# Reshaping a minibinder's interface with a *Marinobacter* DUF1415 protein

The starting design was an 89-residue helical minibinder, modelled against a DUF1415 domain-containing protein from *Marinobacter*. All structures and binding effects described here were computed, not measured.

Target sequence: MTDTHNPAIADTRRWVETAVIGLNLCPFARAPYVRSQVHFAVTEATDDEGIAEALLAEIHQLQALPAEERETTLLILTEGLADFDAFNDFLGLADNLLEHLELDGTFQIASFHPDYRFADTPDDAIDNYTNRSPLPILHILREDSVAEAAEAMDDPDAIYRANIERLRALGHDGWRRLWPSNASPDRR

Starting binder: MSEEEYEELREKYREDRREFKAALRALRRRLGGPSRAVFRFQFRVNRALAEMQYILRNPDEFDFEEVLEAFEEYRRRLRDLLNAIRGLL

In silico complex, binder last:
Amino acid sequence: MTDTHNPAIADTRRWVETAVIGLNLCPFARAPYVRSQVHFAVTEATDDEGIAEALLAEIHQLQALPAEERETTLLILTEGLADFDAFNDFLGLADNLLEHLELDGTFQIASFHPDYRFADTPDDAIDNYTNRSPLPILHILREDSVAEAAEAMDDPDAIYRANIERLRALGHDGWRRLWPSNASPDRR
Amino acid sequence: MSEEEYEELREKYREDRREFKAALRALRRRLGGPSRAVFRFQFRVNRALAEMQYILRNPDEFDFEEVLEAFEEYRRRLRDLLNAIRGLL
Repeated sequence: MTDTHNPAIADTRRWVETAVIGLNLCPFARAPYVRSQVHFAVTEATDDEGIAEALLAEIHQLQALPAEERETTLLILTEGLADFDAFNDFLGLADNLLEHLELDGTFQIASFHPDYRFADTPDDAIDNYTNRSPLPILHILREDSVAEAAEAMDDPDAIYRANIERLRALGHDGWRRLWPSNASPDRR
Repeated sequence: MSEEEYEELREKYREDRREFKAALRALRRRLGGPSRAVFRFQFRVNRALAEMQYILRNPDEFDFEEVLEAFEEYRRRLRDLLNAIRGLL
């Protein structure tokens, strides 16, 4: 199912197809994507309360559905948390929300952001690009799905090294060429 | 194993996960954001969780001794990871 009237969803789908799957950054992403088991949601909320409300709504929807229908949800923030440090602070609040609801054993939240940066990686290293999305994303994952993926991996460090090798071979210029000048959603 | 015994294990499991998540949050704060180190600890925990999550959700499928052995192995691995995280704080 595609929402062709929403440019944020369209840009995010393109990022999933081109970077996540196309550069094989997550070897487990293709199957649920082609089976239409990845749900794309958008919120225009700008403050923590509104974003948390949107997140809770998506968690409840995911909880009500079997993984075969919806394995995971990408909640796209079109207006909020454009600052990466503010986004990181919000991830702590999101974890607290899951704990309060006693859902921290059922779901976890991963993150993607346009300015994503690993604290233990040089700021200018292309290594950071493994998590750079067109817009801030709260990725709601089923703990069961994460555990199955982790159990299926022989060598997780080998996956990391292969991702870095692919990104370094692509280079910063190659990365920019994946994203035409209008790839990012127009945020007003 | 009785339902009460399983619920006791579920509560210990939830408590251990919360302690681990708190340690990861502290490490993330000390490092100033997400890090490869945090991702590696998260991955190792996720791998240790796979069998235990299934067992705790399907109590009728497993021998009592199998459940206790899996739970003790899971807790040992989690404690080792938690100590490693705290050593970086």

The binder's first helix set R17, R18 and R25 against the target's acidic E143, D104 and E99, respectively. In the following loop, P34 rested on target F84 and Y116. Along the second helix, F39 met target F118, F43 lay against target A150, M153 and P156, and R40 and R57 paired with target D157 and D144.

Each step mutated the template, meaning the best design so far, which at first was the starting binder.

## Step 1: R36→V and Q53→H

This mutant's predicted binding was diminished, and the template stayed. Early in the second helix, R36 had hydrogen-bonded to the backbone of target D127. Valine packed against target F118, D120 and Y160 but could not make that bond. Farther along, H53 only grazed the target, much as glutamine had. The lost reach at 36 may have mattered, though F43 also slipped off target A150.

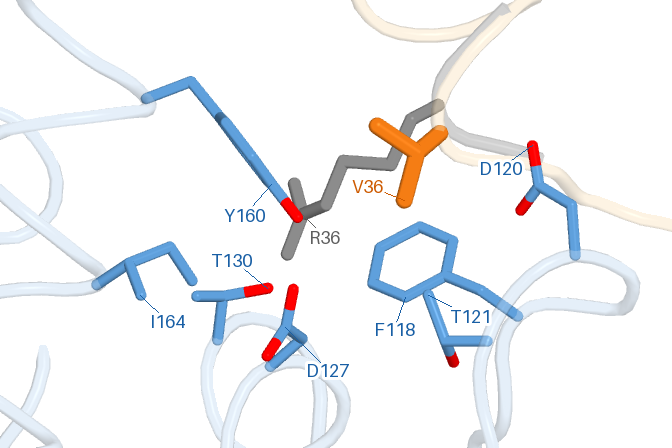
R36→V, with the old side chain in gray, the new one in orange and target residues, including F118, D120, D127 and Y160, in blue. These views use one predicted model apiece and draw its polar contacts as dashes; the discussion ignores those that don't recur across predictions.

## Step 2: R47→V and R57→Y

With these mutations in place, the target was predicted to be engaged about as well as by the template, which was retained. In the second helix, V47 traded a hydrogen bond to the target's M153 backbone for packing on its A150. Y57 gave up the salt bridge to target D144. Either the old contacts contributed little, or gains elsewhere offset them.

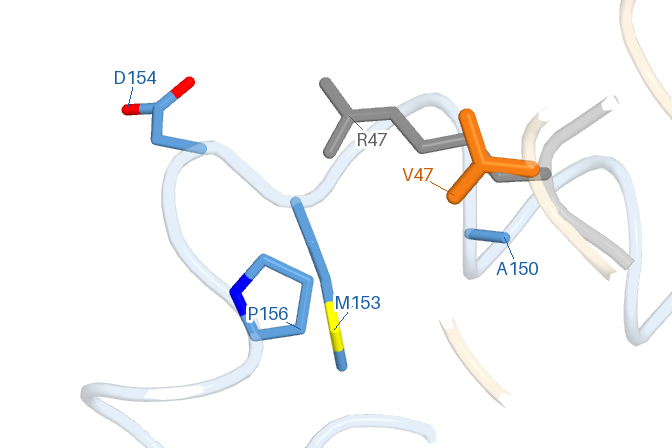
R47→V beside target A150, M153 and P156.

## Step 3: F39→Y and R47→N

The binder's modelled hold loosened with this pair, so it was dropped. Y39 packed on target F118 just as phenylalanine had, while the shorter N47 bonded to the target backbone at A150 instead of M153. These similar contacts do not readily explain the decline.

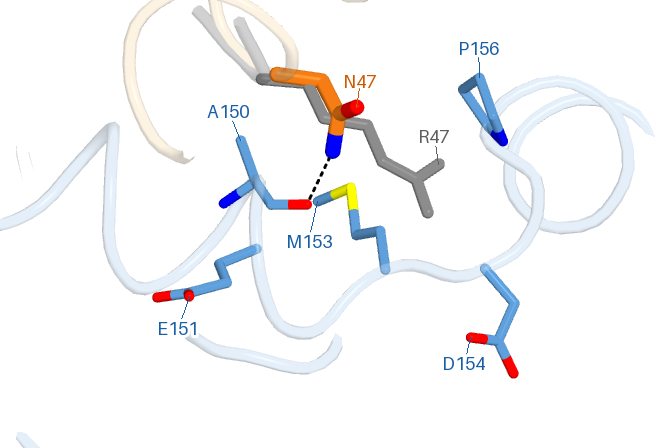
R47→N near target A150, E151 and M153.

## Step 4: R17→H, R28→L and R36→K

Introduced together, these mutations impaired predicted binding and were discarded. In the first helix, H17 lost the salt bridge to target E143, and L28 lost a marginal contact near target D95. K36 still touched target F118 and formed a salt bridge with target D127. Bonds from binder K21 and R57 also disappeared. Removing positive charge opposite an acidic surface was a plausible cost.

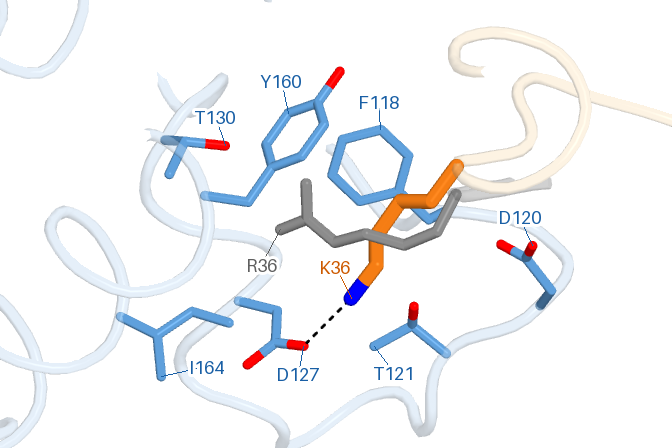
R36→K among target F118, D120 and D127.

## Step 5: R18→M and R36→K

Computed binding was diminished in this mutant, leaving the template unchanged. M18 lay against target D104 but, being neutral, could not preserve arginine's salt bridge. K36 paired with target D127 and hydrogen-bonded to target Y160. The missing charge at 18 was a likely cause, although lysine at 36 was never tested alone.

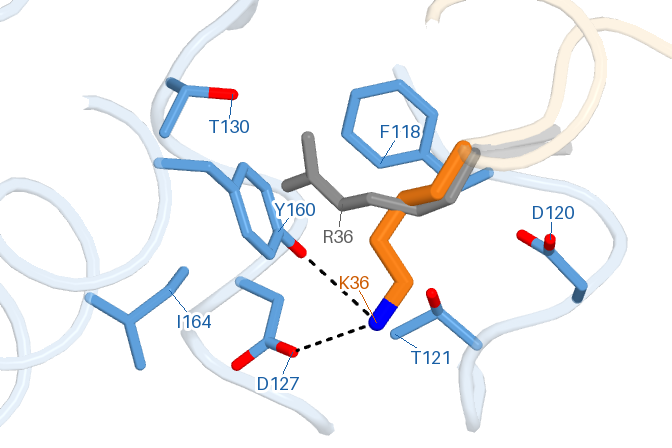
R36→K with target D120, D127 and Y160.

## Step 6: R18→E and A37→I

With this pair in place, the target was engaged less well in the model, and neither mutation was kept. E18 put a negative charge beside target D104, probably turning attraction into repulsion. At the start of the second helix, I37 kept alanine's hydrogen bond to target D120, which came from the backbone and needed no particular side chain.

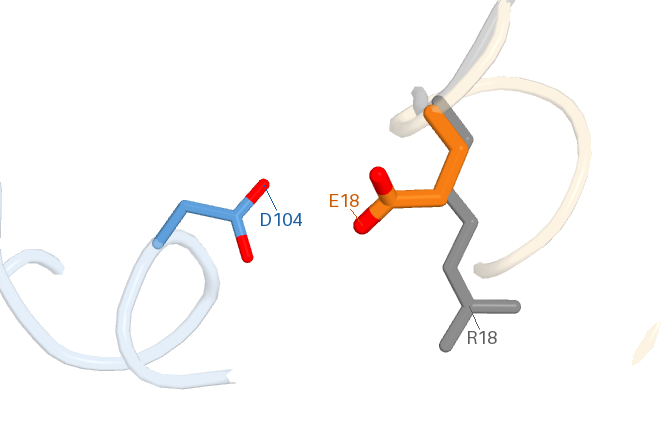
R18→E near target D104, with the old binder laid onto the new pose.

## Step 7: R17→Q, P34→S and R40→E

The predicted hold loosened sharply, and the trio was rejected. No reliable binding arrangement emerged, so only the former contacts could be read. R17 and R40 had paired with target E143 and D157, and P34 had seated the loop on target F84 and Y116. Neutralizing one charge, reversing another and removing a rigid proline could each have contributed.

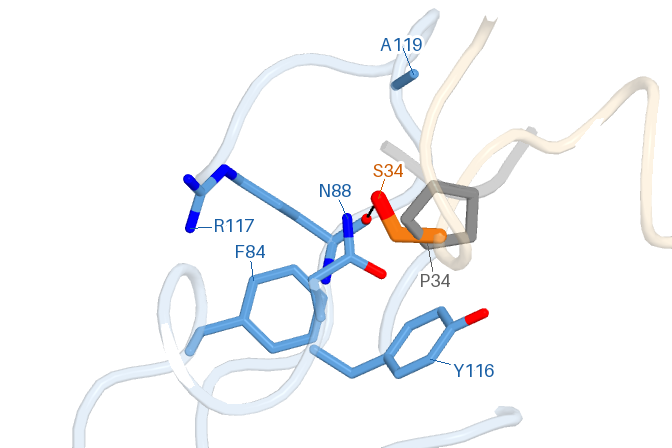
P34→S near target F84, Y116 and A119.

## Step 8: F39→M and N46→L

These second-helix mutations had little effect on predicted binding and were not carried forward. M39 took over phenylalanine's packing on target F118, and L46 took over asparagine's on target V146. Both sites appeared to tolerate a nonpolar, nonaromatic replacement.

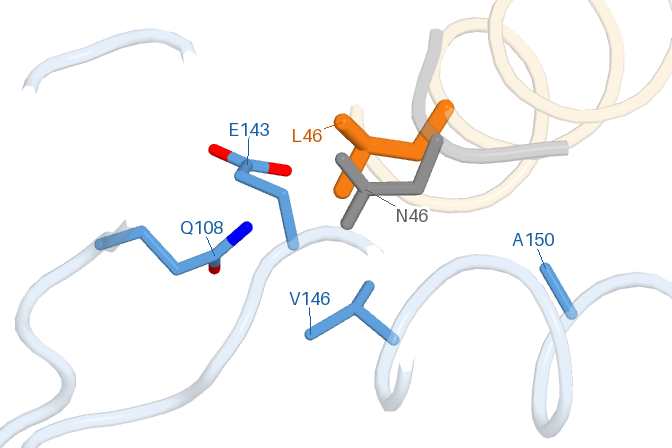
N46→L beside target E143, V146 and A150.

## Step 9: K21→A and R25→E

This first-helix mutant showed diminished binding in the model and was set aside. Alanine could not reach the target's D104 backbone, to which K21 had hydrogen-bonded. E25 forfeited the salt bridge with target E99 and sat near the like-charged target D95. Both changes presumably made the helix a poorer match for this acidic patch.

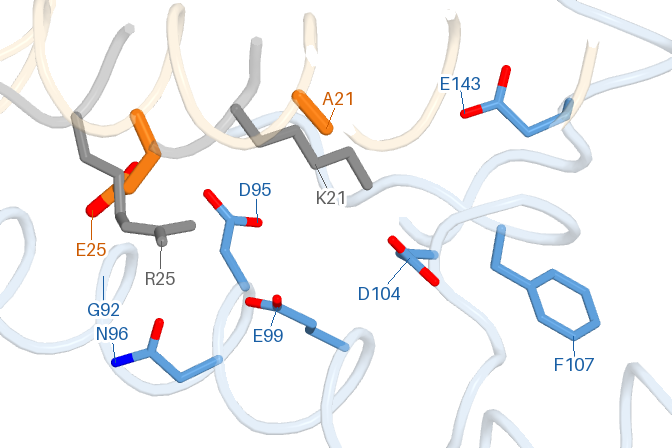
R25→E and K21→A opposite target D95, E99 and D104.

## Step 10: K21→E, R25→K and F43→Y

With these three in place, predicted engagement fell below that of the template, which stood. E21 lost the bond to the target's D104 backbone, and K25 bonded to target N96 instead of pairing with E99. Y43 preserved phenylalanine's packing and added a hydrogen bond to the target's M153 backbone. The first-helix losses seemed the likelier explanation.

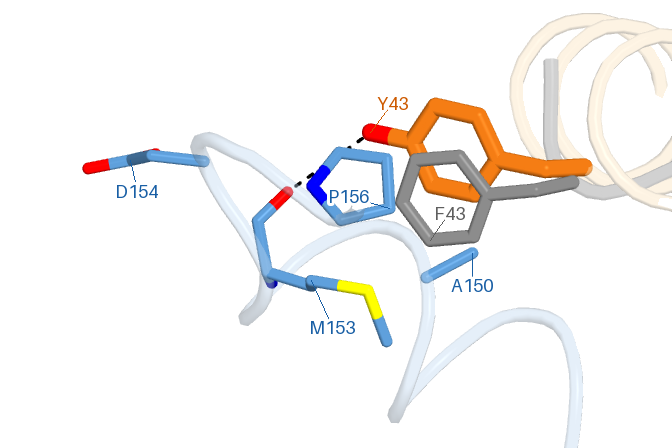
F43→Y against target A150, M153 and P156.

## Step 11: G33→D and A37→G

The computed hold became far weaker, with no dependable placement on the target, and the pair was abandoned. In the binder's loop, G33 had just brushed target N88 and A119, while the A37 backbone had bonded to target D120. Glycine allows turns that other residues resist but tends to destabilize helices, so removing it from the loop and adding it to the helix may have disturbed this junction.

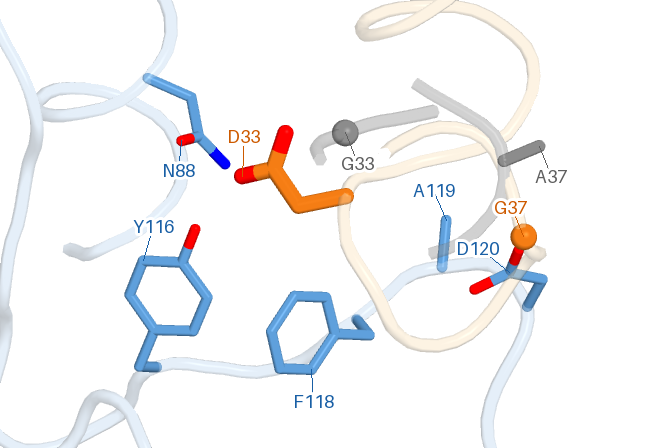
G33→D and A37→G near target N88, A119 and D120, with the variant laid onto the earlier design's pose.

## Step 12: V45→Y and N46→Q

These second-helix mutations improved predicted binding, and the mutant became the template. V45 had made no lasting contact, whereas tyrosine reached target E143 with a hydrogen bond. Q46 stayed on target V146 and added a bond to the target's A147 backbone. Longer polar side chains apparently helped span the gap. Meanwhile, target D120 gained a salt bridge from R36 and lost its bond to A37.

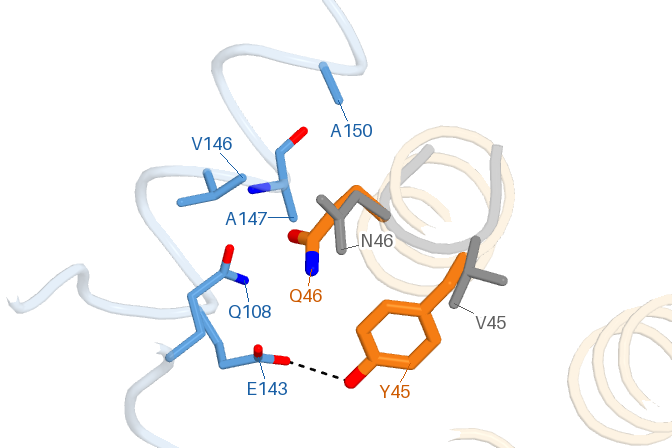
N46→Q and V45→Y beside target E143, V146 and A147.

## Step 13: R36→E and F43→A

Predicted binding was diminished in this mutant, so the step 12 template remained. R36 had paired with target D120 and hydrogen-bonded to target T121 and Y160. Glutamate lost those side-chain bonds and brought a like charge close to D120. A43 still touched target P156 but no longer covered A150 or M153. Repulsion and lost nonpolar packing probably both counted.

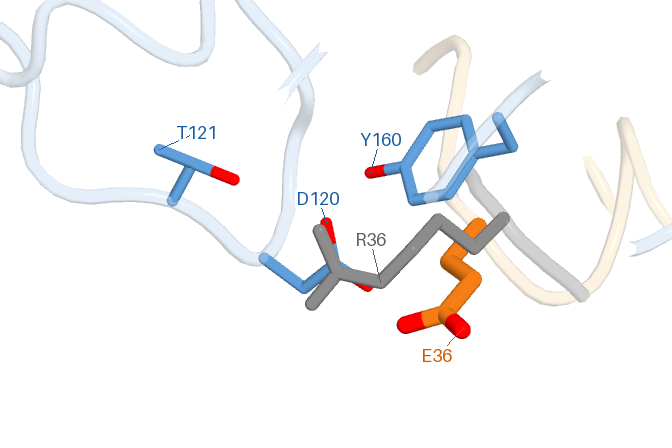
R36→E near target D120, T121 and Y160.

## Step 14: A22→R and R47→K

With this pair in place, the target was predicted to be engaged better, and both mutations entered the template. In the first helix, A22 had been out of steady contact, but arginine lay along target E99 and formed a salt bridge. K47 kept arginine's contacts and added hydrogen bonds to the target backbone at A150 and E151. Its amino group seemed well suited to the carbonyls exposed at the end of that target helix. The gain came despite R57 losing its bridge to target D144.

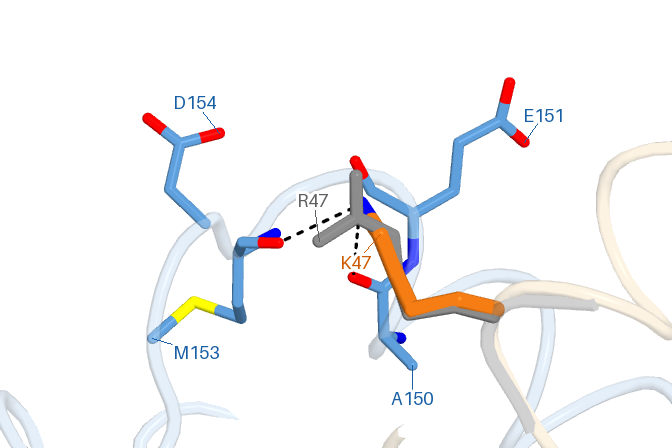
R47→K beside target A150, E151 and M153.

## Step 15: Q46→Y, Q53→L and Y54→K

The modelled hold tightened with these second-helix mutations, and all were kept. Y46 gave up glutamine's backbone bond but spread across target E143, V146 and A147, hydrogen-bonding to E143. L53 still packed on target D144, though without glutamine's hydrogen bond. K54 paired with target E151, where tyrosine had found no steady partner, and R57 formed salt bridges with target D144 and E148. Broader packing and better charge matching may have shared the credit.

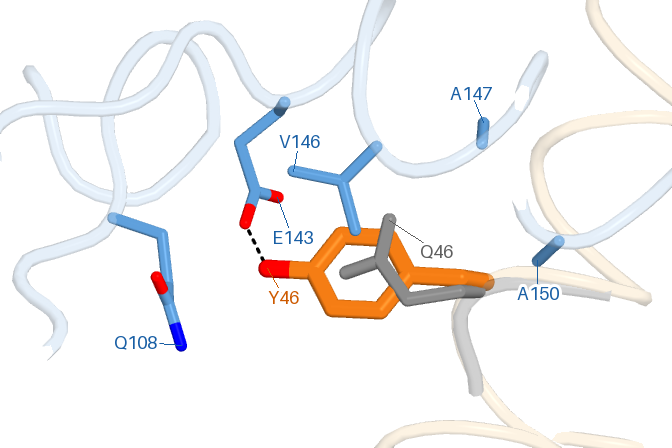
Q46→Y against target E143, V146 and A147.

## The resulting binder

The step 15 design was the best overall, with a confidently modelled interface and far better predicted binding than the start. It carried A22→R, V45→Y, N46→Y, R47→K, Q53→L and Y54→K.

Final binder: MSEEEYEELREKYREDRREFKRALRALRRRLGGPSRAVFRFQFRYYKALAEMLKILRNPDEFDFEEVLEAFEEYRRRLRDLLNAIRGLL

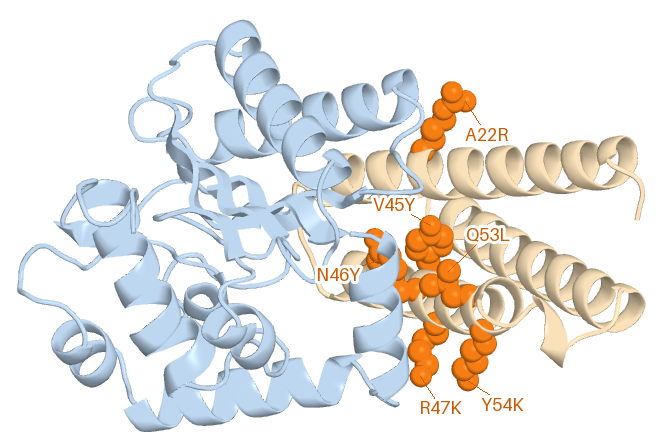
The whole final complex, with the target in pale blue, the binder in pale orange and side chains that differ from the start as orange spheres.

## What this target wants from a binder

The predictions favored long, positively charged side chains around a nonpolar center, though mutations always came in groups, so individual preferences remain inferences. On the first helix, that meant arginine or lysine at 18, 21, 22 and 25, facing target E99, D104 and E143. On the second, it meant R36, R40, K54 and R57 opposite target D120, D157, E151 and D144/E148, with K47 bonding to the target backbone.

In the center, the models favored P34 on target F84 and Y116, phenylalanine or methionine at 39 on target F118, and a large ring at 43 over target A150, M153 and P156. Tyrosines at 45 and 46 combined packing with hydrogen bonds to target E143.

The predictions argued against acidic residues at 18, 21, 25, 36 and 40, against stripping positive charge from the first helix, and against shrinking F43. The junction from G33 to A37 called for particular care, since both variants with the steepest predicted losses included changes there.